# Fitting a helical minibinder to an anti-sigma factor antagonist

How can a small protein cover a greasy surface while accommodating the charged groups beside it? This site on an anti-sigma factor antagonist from Streptomycetaceae combines hydrophobic side chains on helices with loops bearing acidic residues. Burying the former is generally rewarded, whereas stripping water from the latter is costly unless they find new partners.

Target sequence: MGRGGDDSARPVEVAVRRSGGAMVLAVRGELDLDSFEPLRAALSEAVRQDASLVVVDMSQVTFCDSSTMNVLLRADADLGPGRLRIAAPSPFVARLFGLVGLQMVLPLRDTVEEALAGSEDLA

Starting minibinder, 68 residues: SLIERAGEAANSPNPEKELKKFEREVYRLIKEAKREGDEEELKYALEAAEHIQVYLFELMMERRRRNQ

In silico complex, binder last:
Amino acid sequence: MGRGGDDSARPVEVAVRRSGGAMVLAVRGELDLDSFEPLRAALSEAVRQDASLVVVDMSQVTFCDSSTMNVLLRADADLGPGRLRIAAPSPFVARLFGLVGLQMVLPLRDTVEEALAGSEDLA
Amino acid sequence: SLIERAGEAANSPNPEKELKKFEREVYRLIKEAKREGDEEELKYALEAAEHIQVYLFELMMERRRRNQ
Repeated sequence: MGRGGDDSARPVEVAVRRSGGAMVLAVRGELDLDSFEPLRAALSEAVRQDASLVVVDMSQVTFCDSSTMNVLLRADADLGPGRLRIAAPSPFVARLFGLVGLQMVLPLRDTVEEALAGSEDLA
Repeated sequence: SLIERAGEAANSPNPEKELKKFEREVYRLIKEAKREGDEEELKYALEAAEHIQVYLFELMMERRRRNQ
């Protein structure tokens, strides 16, 4: 019964906050086919609310797979152009996004503050 | 190699199905390498995952282009 043996079951957590007219979704954990549902649900709610800007804060995301990227792309399509931005991806996630060219579809920013820049025009 | 297998899946009769199947296998390898601290295996598995993701993203973008 070691103390280091129960980190394999941690769920993904999404914390939602407002910043001006934007919604910020702060995601924590490893995102894959088995764990992305909290993010998918939060994005679906943002679409339902017709949010003028959604920022996904990935600063505490350690892993991301193709199913997660598809969730982000689906939400981008549902929100409409320019309304979904990614903030603070880890070095691994940023490299993956760069290799696939995701930044040509979804704006990537180094910080949440940078991702929020210019949002006043959308509010 | 894992990278060669990604290319074979991409050129298969059902590339999306085969690439998604192989993606799950490679992502299990990534999780195991992280847990064990095996940096060399992690780098190798990450490179394979990157190739798989590029193929899958290209299939997705082709589908979008066809709809326009």

All structures and binding changes described here are computational predictions, not experimental observations. Each design makes one swap in the parent, meaning the best binder so far.

## The middle of binder helix 3

The first swap is Q53T. The starting design has no reliable placement on the target, so the contacts of binder Q53 are unknown. Predicted binding is essentially unchanged. The threonine version cannot be placed with confidence either, leaving nothing structural to interpret, and Q53 stays.

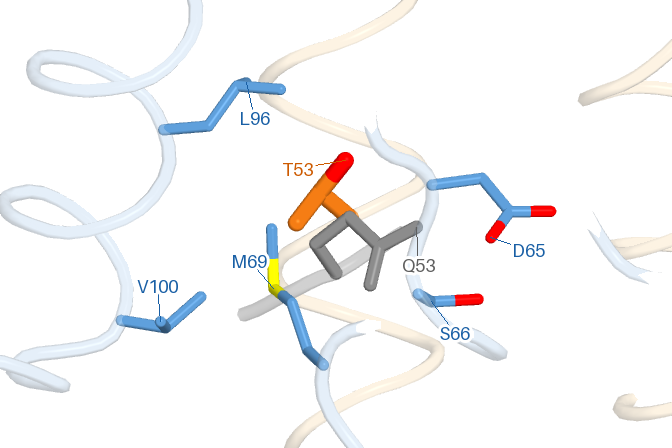
Q53T is shown with target D65, S66, M69, L96 and V100, with the old side chain gray, the new one orange and target residues blue. Throughout, dashed lines are the polar contacts of just the one model drawn; the text follows the consensus of the predictions, so the two can differ.

A49F replaces a methyl group one turn away with an aromatic side chain; the alanine's contacts are likewise uncertain. This design is predicted to bind far better and becomes the parent. It has a defined pose, with F49 against target F63, D65 and F92. A nonpolar side chain larger than alanine probably helps seat the helix by reaching the target's phenylalanines.

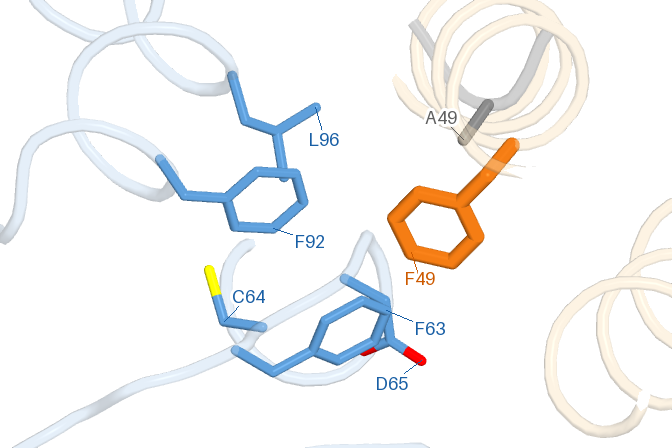
A49F is shown among target F63, C64, D65, F92 and L96.

## Binder helix 2 and the acidic loop

Binder Y27 hydrogen-bonds to target D32 and rests against both that residue and F63. The swap Y27R is computed to be favorable and is carried forward. Arginine keeps the F63 contact and forms salt bridges with target E30 and D32, while binder M60 gains contact with target L73. A positive charge likely complements this acidic loop better than a neutral hydroxyl does.

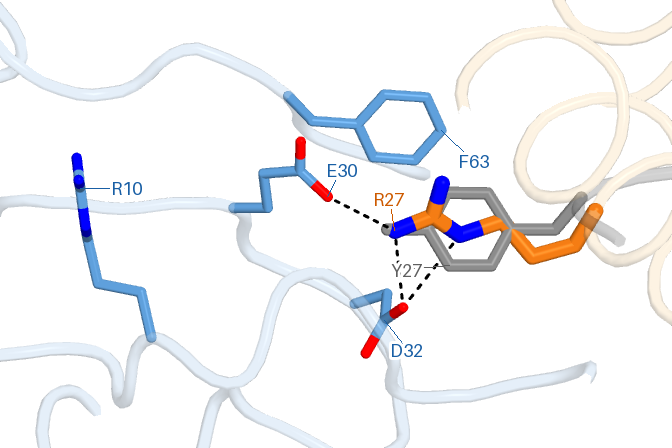
Y27R appears beside target R10, E30, D32 and F63.

## Where helix 3 meets the target's helices

M60I puts a branched side chain in place of a flexible methionine that lies against target N70 and L73. The result is a better predicted binder and the new parent. I60 touches target S66 and N70, giving up L73. Isoleucine may fit this surface more snugly, with less freedom to lose on binding.

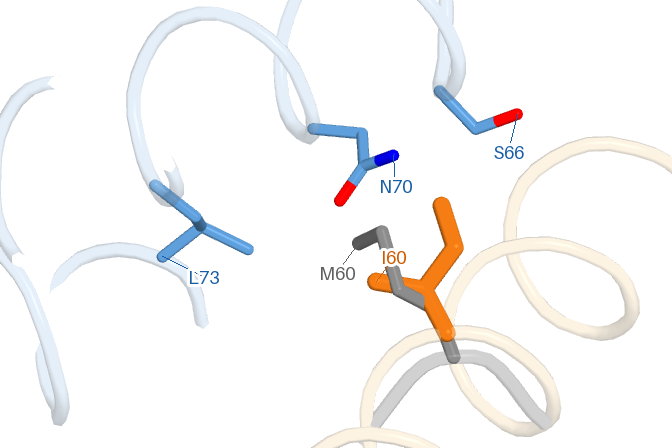
M60I is drawn with target S66, N70 and L73.

Binder V54 leans on target L99. Trimming it with V54A is predicted to impair binding. Alanine loses L99 and only grazes target V100, so it is probably too short to cover this hydrophobic patch.

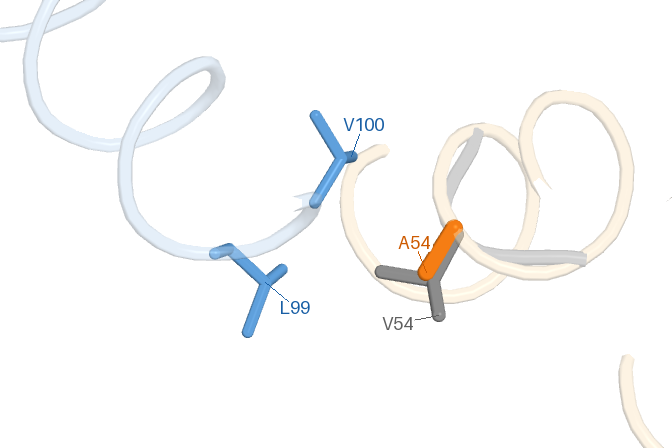
V54A is shown next to target L99 and V100.

V54I enlarges the same valine, the parent's contact with target L99, by one carbon. Predicted binding stays about level, and valine is retained. Isoleucine also rests on L99 and finds no new partner, suggesting that valine already reaches far enough.

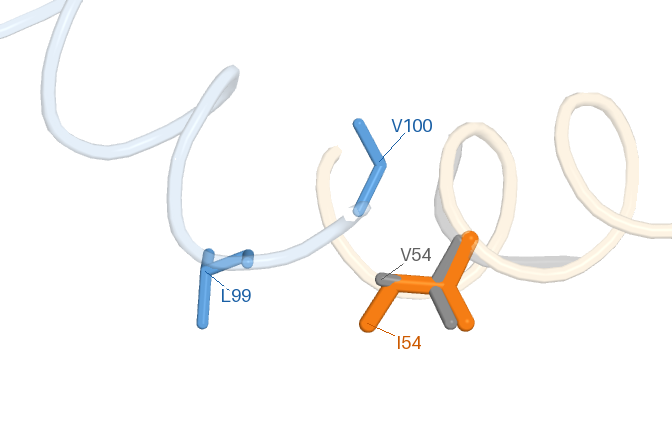
V54I is shown next to target L99 and V100.

I60V removes a carbon from the binder isoleucine that contacts target S66 and N70. The swap is computed to be unfavorable. Valine keeps N70 but loses S66, which binder L56 now touches. Branching alone seems insufficient here; isoleucine's combination of shape and reach probably matters.

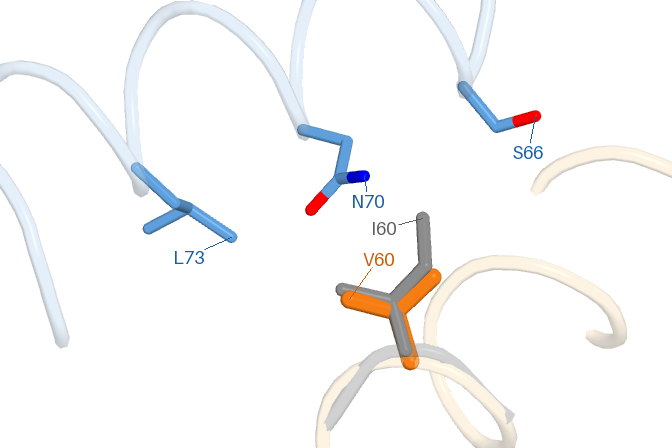
I60V appears with target S66, N70 and L73.

## Around target F63 and the interface edges

On binder helix 2, K31 has no persistent contact with the target. K31R is computed to be roughly neutral, so the parent keeps lysine. Arginine reaches target S8, but this peripheral contact, made without any change in charge, apparently adds little.

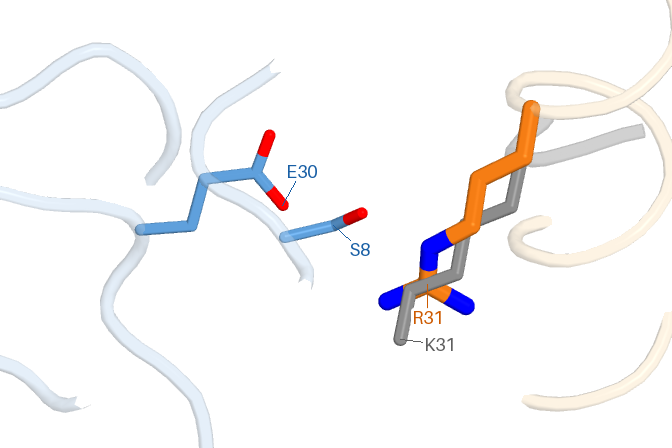
K31R is drawn near target S8 and E30.

F49I exchanges the binder ring lying against target F63, D65 and F92 for a branched aliphatic group. This design is a poorer predicted binder. Isoleucine retains both phenylalanine partners but loses D65, and binder R64 comes away from target L73. Its particular shape may sit awkwardly here, although these losses do not establish the cause.

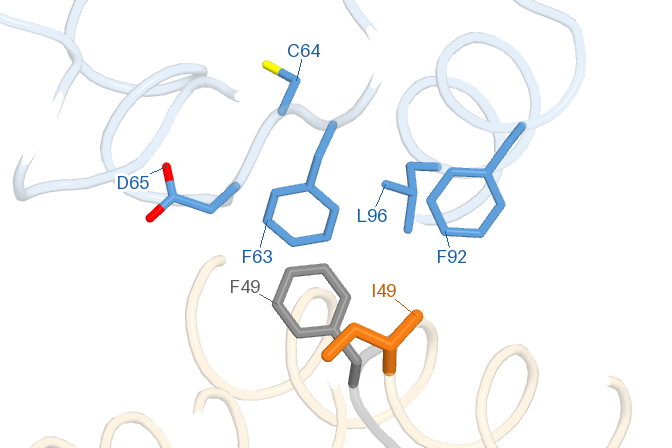
F49I is shown among target F63, C64, D65, F92 and L96.

Binder I30, on helix 2, only brushes target F63. Shortening it with I30V makes no appreciable difference to predicted binding, and I30 remains. Valine makes the same glancing contact, so the deleted carbon was probably contributing little.

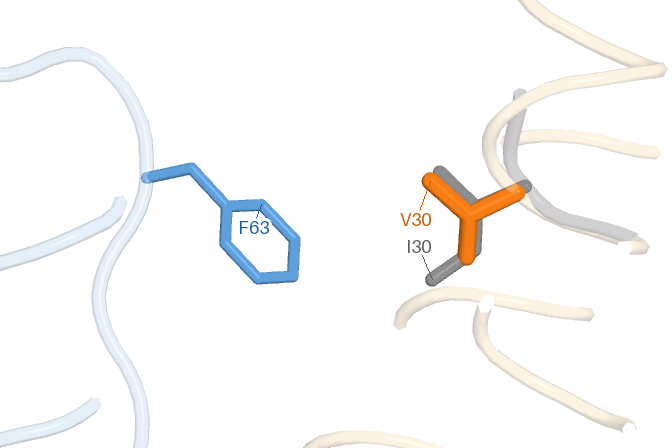
Binder swap I30V appears beside target F63.

M61L alters a helix 3 methionine in faint contact with target L73 and V105. The design is predicted to bind about as well as the parent and is not adopted. Leucine skims only L73, and the position seems too marginal for this exchange to matter.

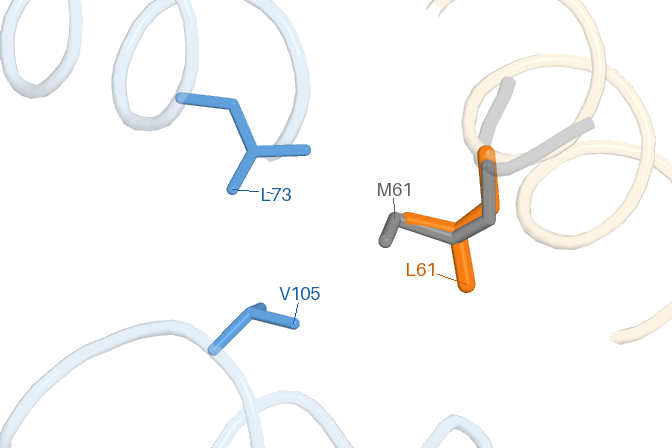
M61L is drawn with target L73 and V105.

## The hydrophobic face of helix 3

F49V places a small branched residue where the parent's phenylalanine meets target F63, D65 and F92. Predicted binding is about the same, and F49 stays. Valine touches F63 and F92, while contacts shift elsewhere. Binder E50 gains target F92, binder F57 trades target L102 for S66, and binder R64 leaves target L73 and hydrogen-bonds to N70. These adjustments may compensate for the missing ring. Since valine is tolerated where isoleucine is not, size alone cannot explain this position.

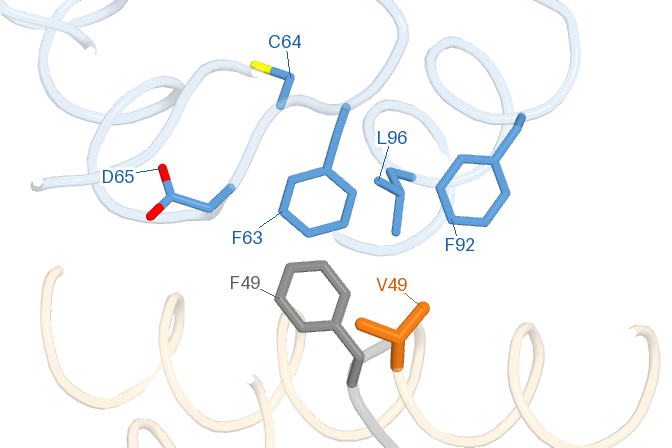
F49V is shown among target F63, C64, D65, F92 and L96.

Binder F57 nestles among target M69, L73, V100 and L102. With F57M, the design is predicted to bind worse. Methionine contacts target S66, M69 and V100 but misses both leucines. Binder L56 gains target S66 as binder I60 loses it, and binder M61 settles against target L73. This repacking apparently cannot replace the broad coverage of the ring.

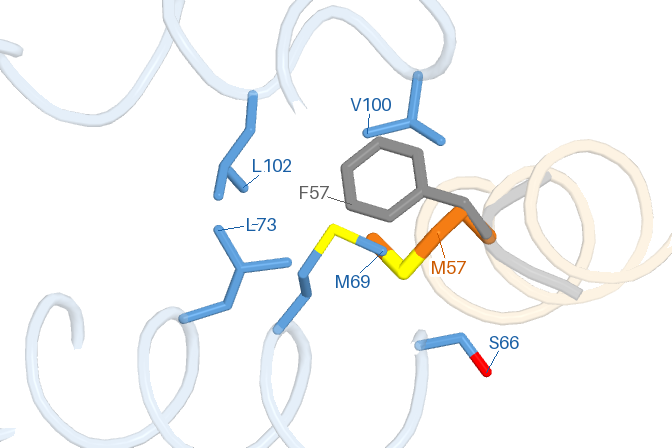
F57M appears with target S66, M69, L73, V100 and L102.

F49R introduces a positive charge at the binder position touching target F63, D65 and F92. It is computed to be strongly unfavorable. Arginine keeps F63 and forms a salt bridge with target E30, but the binder shifts. Binder R27, L46 and E50 lose their packing against target F63, F92 and L99, respectively, while binder E50, Q53 and L56 pick up target F92, F63 and S66. The salt bridge probably cannot repay the cost of putting charge in a largely nonpolar spot and disturbing its neighbors.

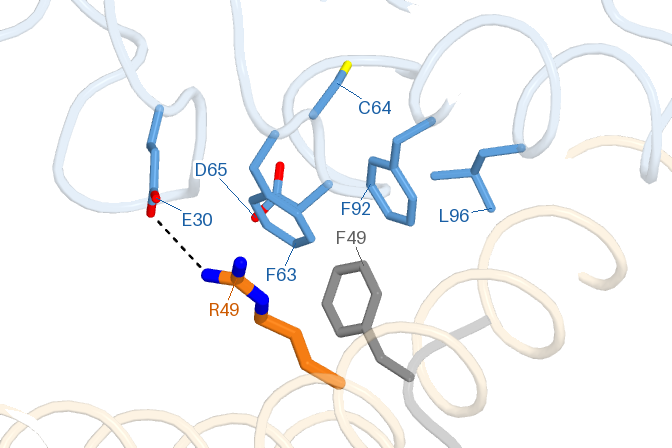
F49R is drawn with target E30, F63, C64, D65, F92 and L96.

F57L substitutes leucine for the binder ring spanning target M69, L73, V100 and L102. This is a far poorer predicted binder. Like methionine, leucine touches target S66, M69 and V100 and misses L73 and L102. Binder V54 gains target V100, while binder L46 loses target F92. Both replacements suggest that hydrophobicity is insufficient without the ring's shape and reach, though the contacts do not clearly explain leucine's larger penalty.

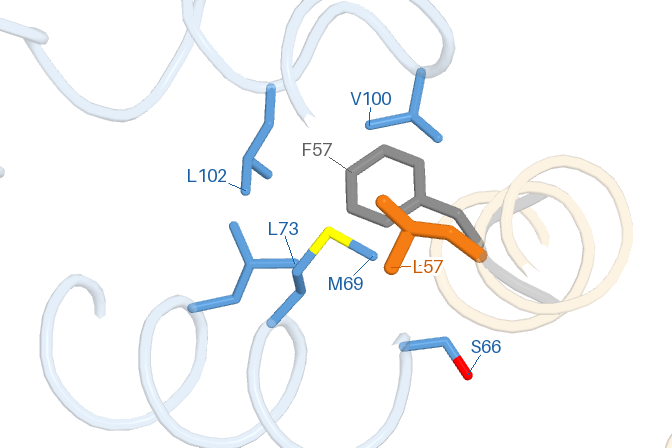
F57L appears with target S66, M69, L73, V100 and L102.

## Beside target R95

Binder E50 forms a salt bridge with target R95 and lies against both R95 and L99. E50D, which shortens the side chain while preserving its charge, is predicted to improve binding and is kept. Aspartate maintains the bridge and the L99 contact. On helix 2, binder K20 and E23 gain target L33, and E23 also meets target D65; meanwhile binder F49 loses target F92. The shorter link may let helix 2 settle closer to the target's loops.

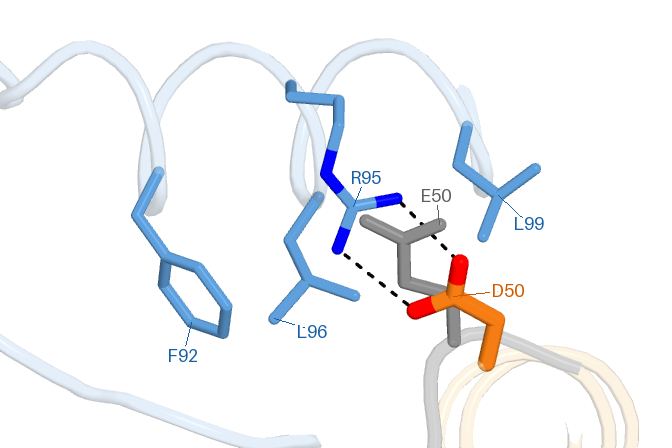
E50D is shown with target F92, R95, L96 and L99.

## What this target wants from a binder

The best design combines A49F, Y27R, M60I and E50D. It is predicted to bind far better than the start, with a confidently modelled interface.

Final sequence: SLIERAGEAANSPNPEKELKKFEREVRRLIKEAKREGDEEELKYALEAFDHIQVYLFELIMERRRRNQ

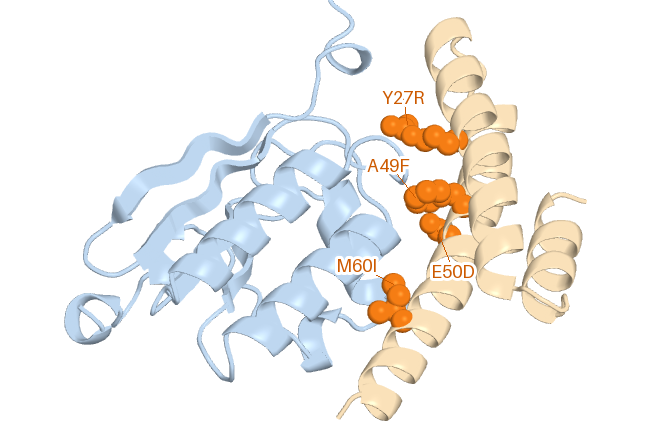
The whole final complex shows the target in pale blue, the binder in pale orange and side chains that differ from the start as orange spheres.

The predictions favor a nonpolar stripe along binder helix 3. Position 57 prefers phenylalanine against target M69, L73, V100 and L102. Position 49, beside target F63, accepts phenylalanine or valine. Position 54 needs the reach of valine or isoleucine to cover target L99, and position 60 does best with isoleucine against target S66 and N70.

Around that stripe, the predictions favor complementary charges: arginine at binder position 27 for target E30 and D32, and aspartate at 50 for target R95. The final model also pairs binder R24 with target D34 and binder R64 with target D76, and hydrogen-bonds binder Q53 to target S66, although no swap establishes the value of these contacts.

The models argue against alanine at binder positions 49 and 54, isoleucine or especially arginine at 49, methionine or leucine at 57, and valine at 60. Conservative swaps at peripheral binder positions 30, 31 and 61 offer little. For predicted affinity, charge pairing appears most useful where it leaves the hydrophobic packing largely intact.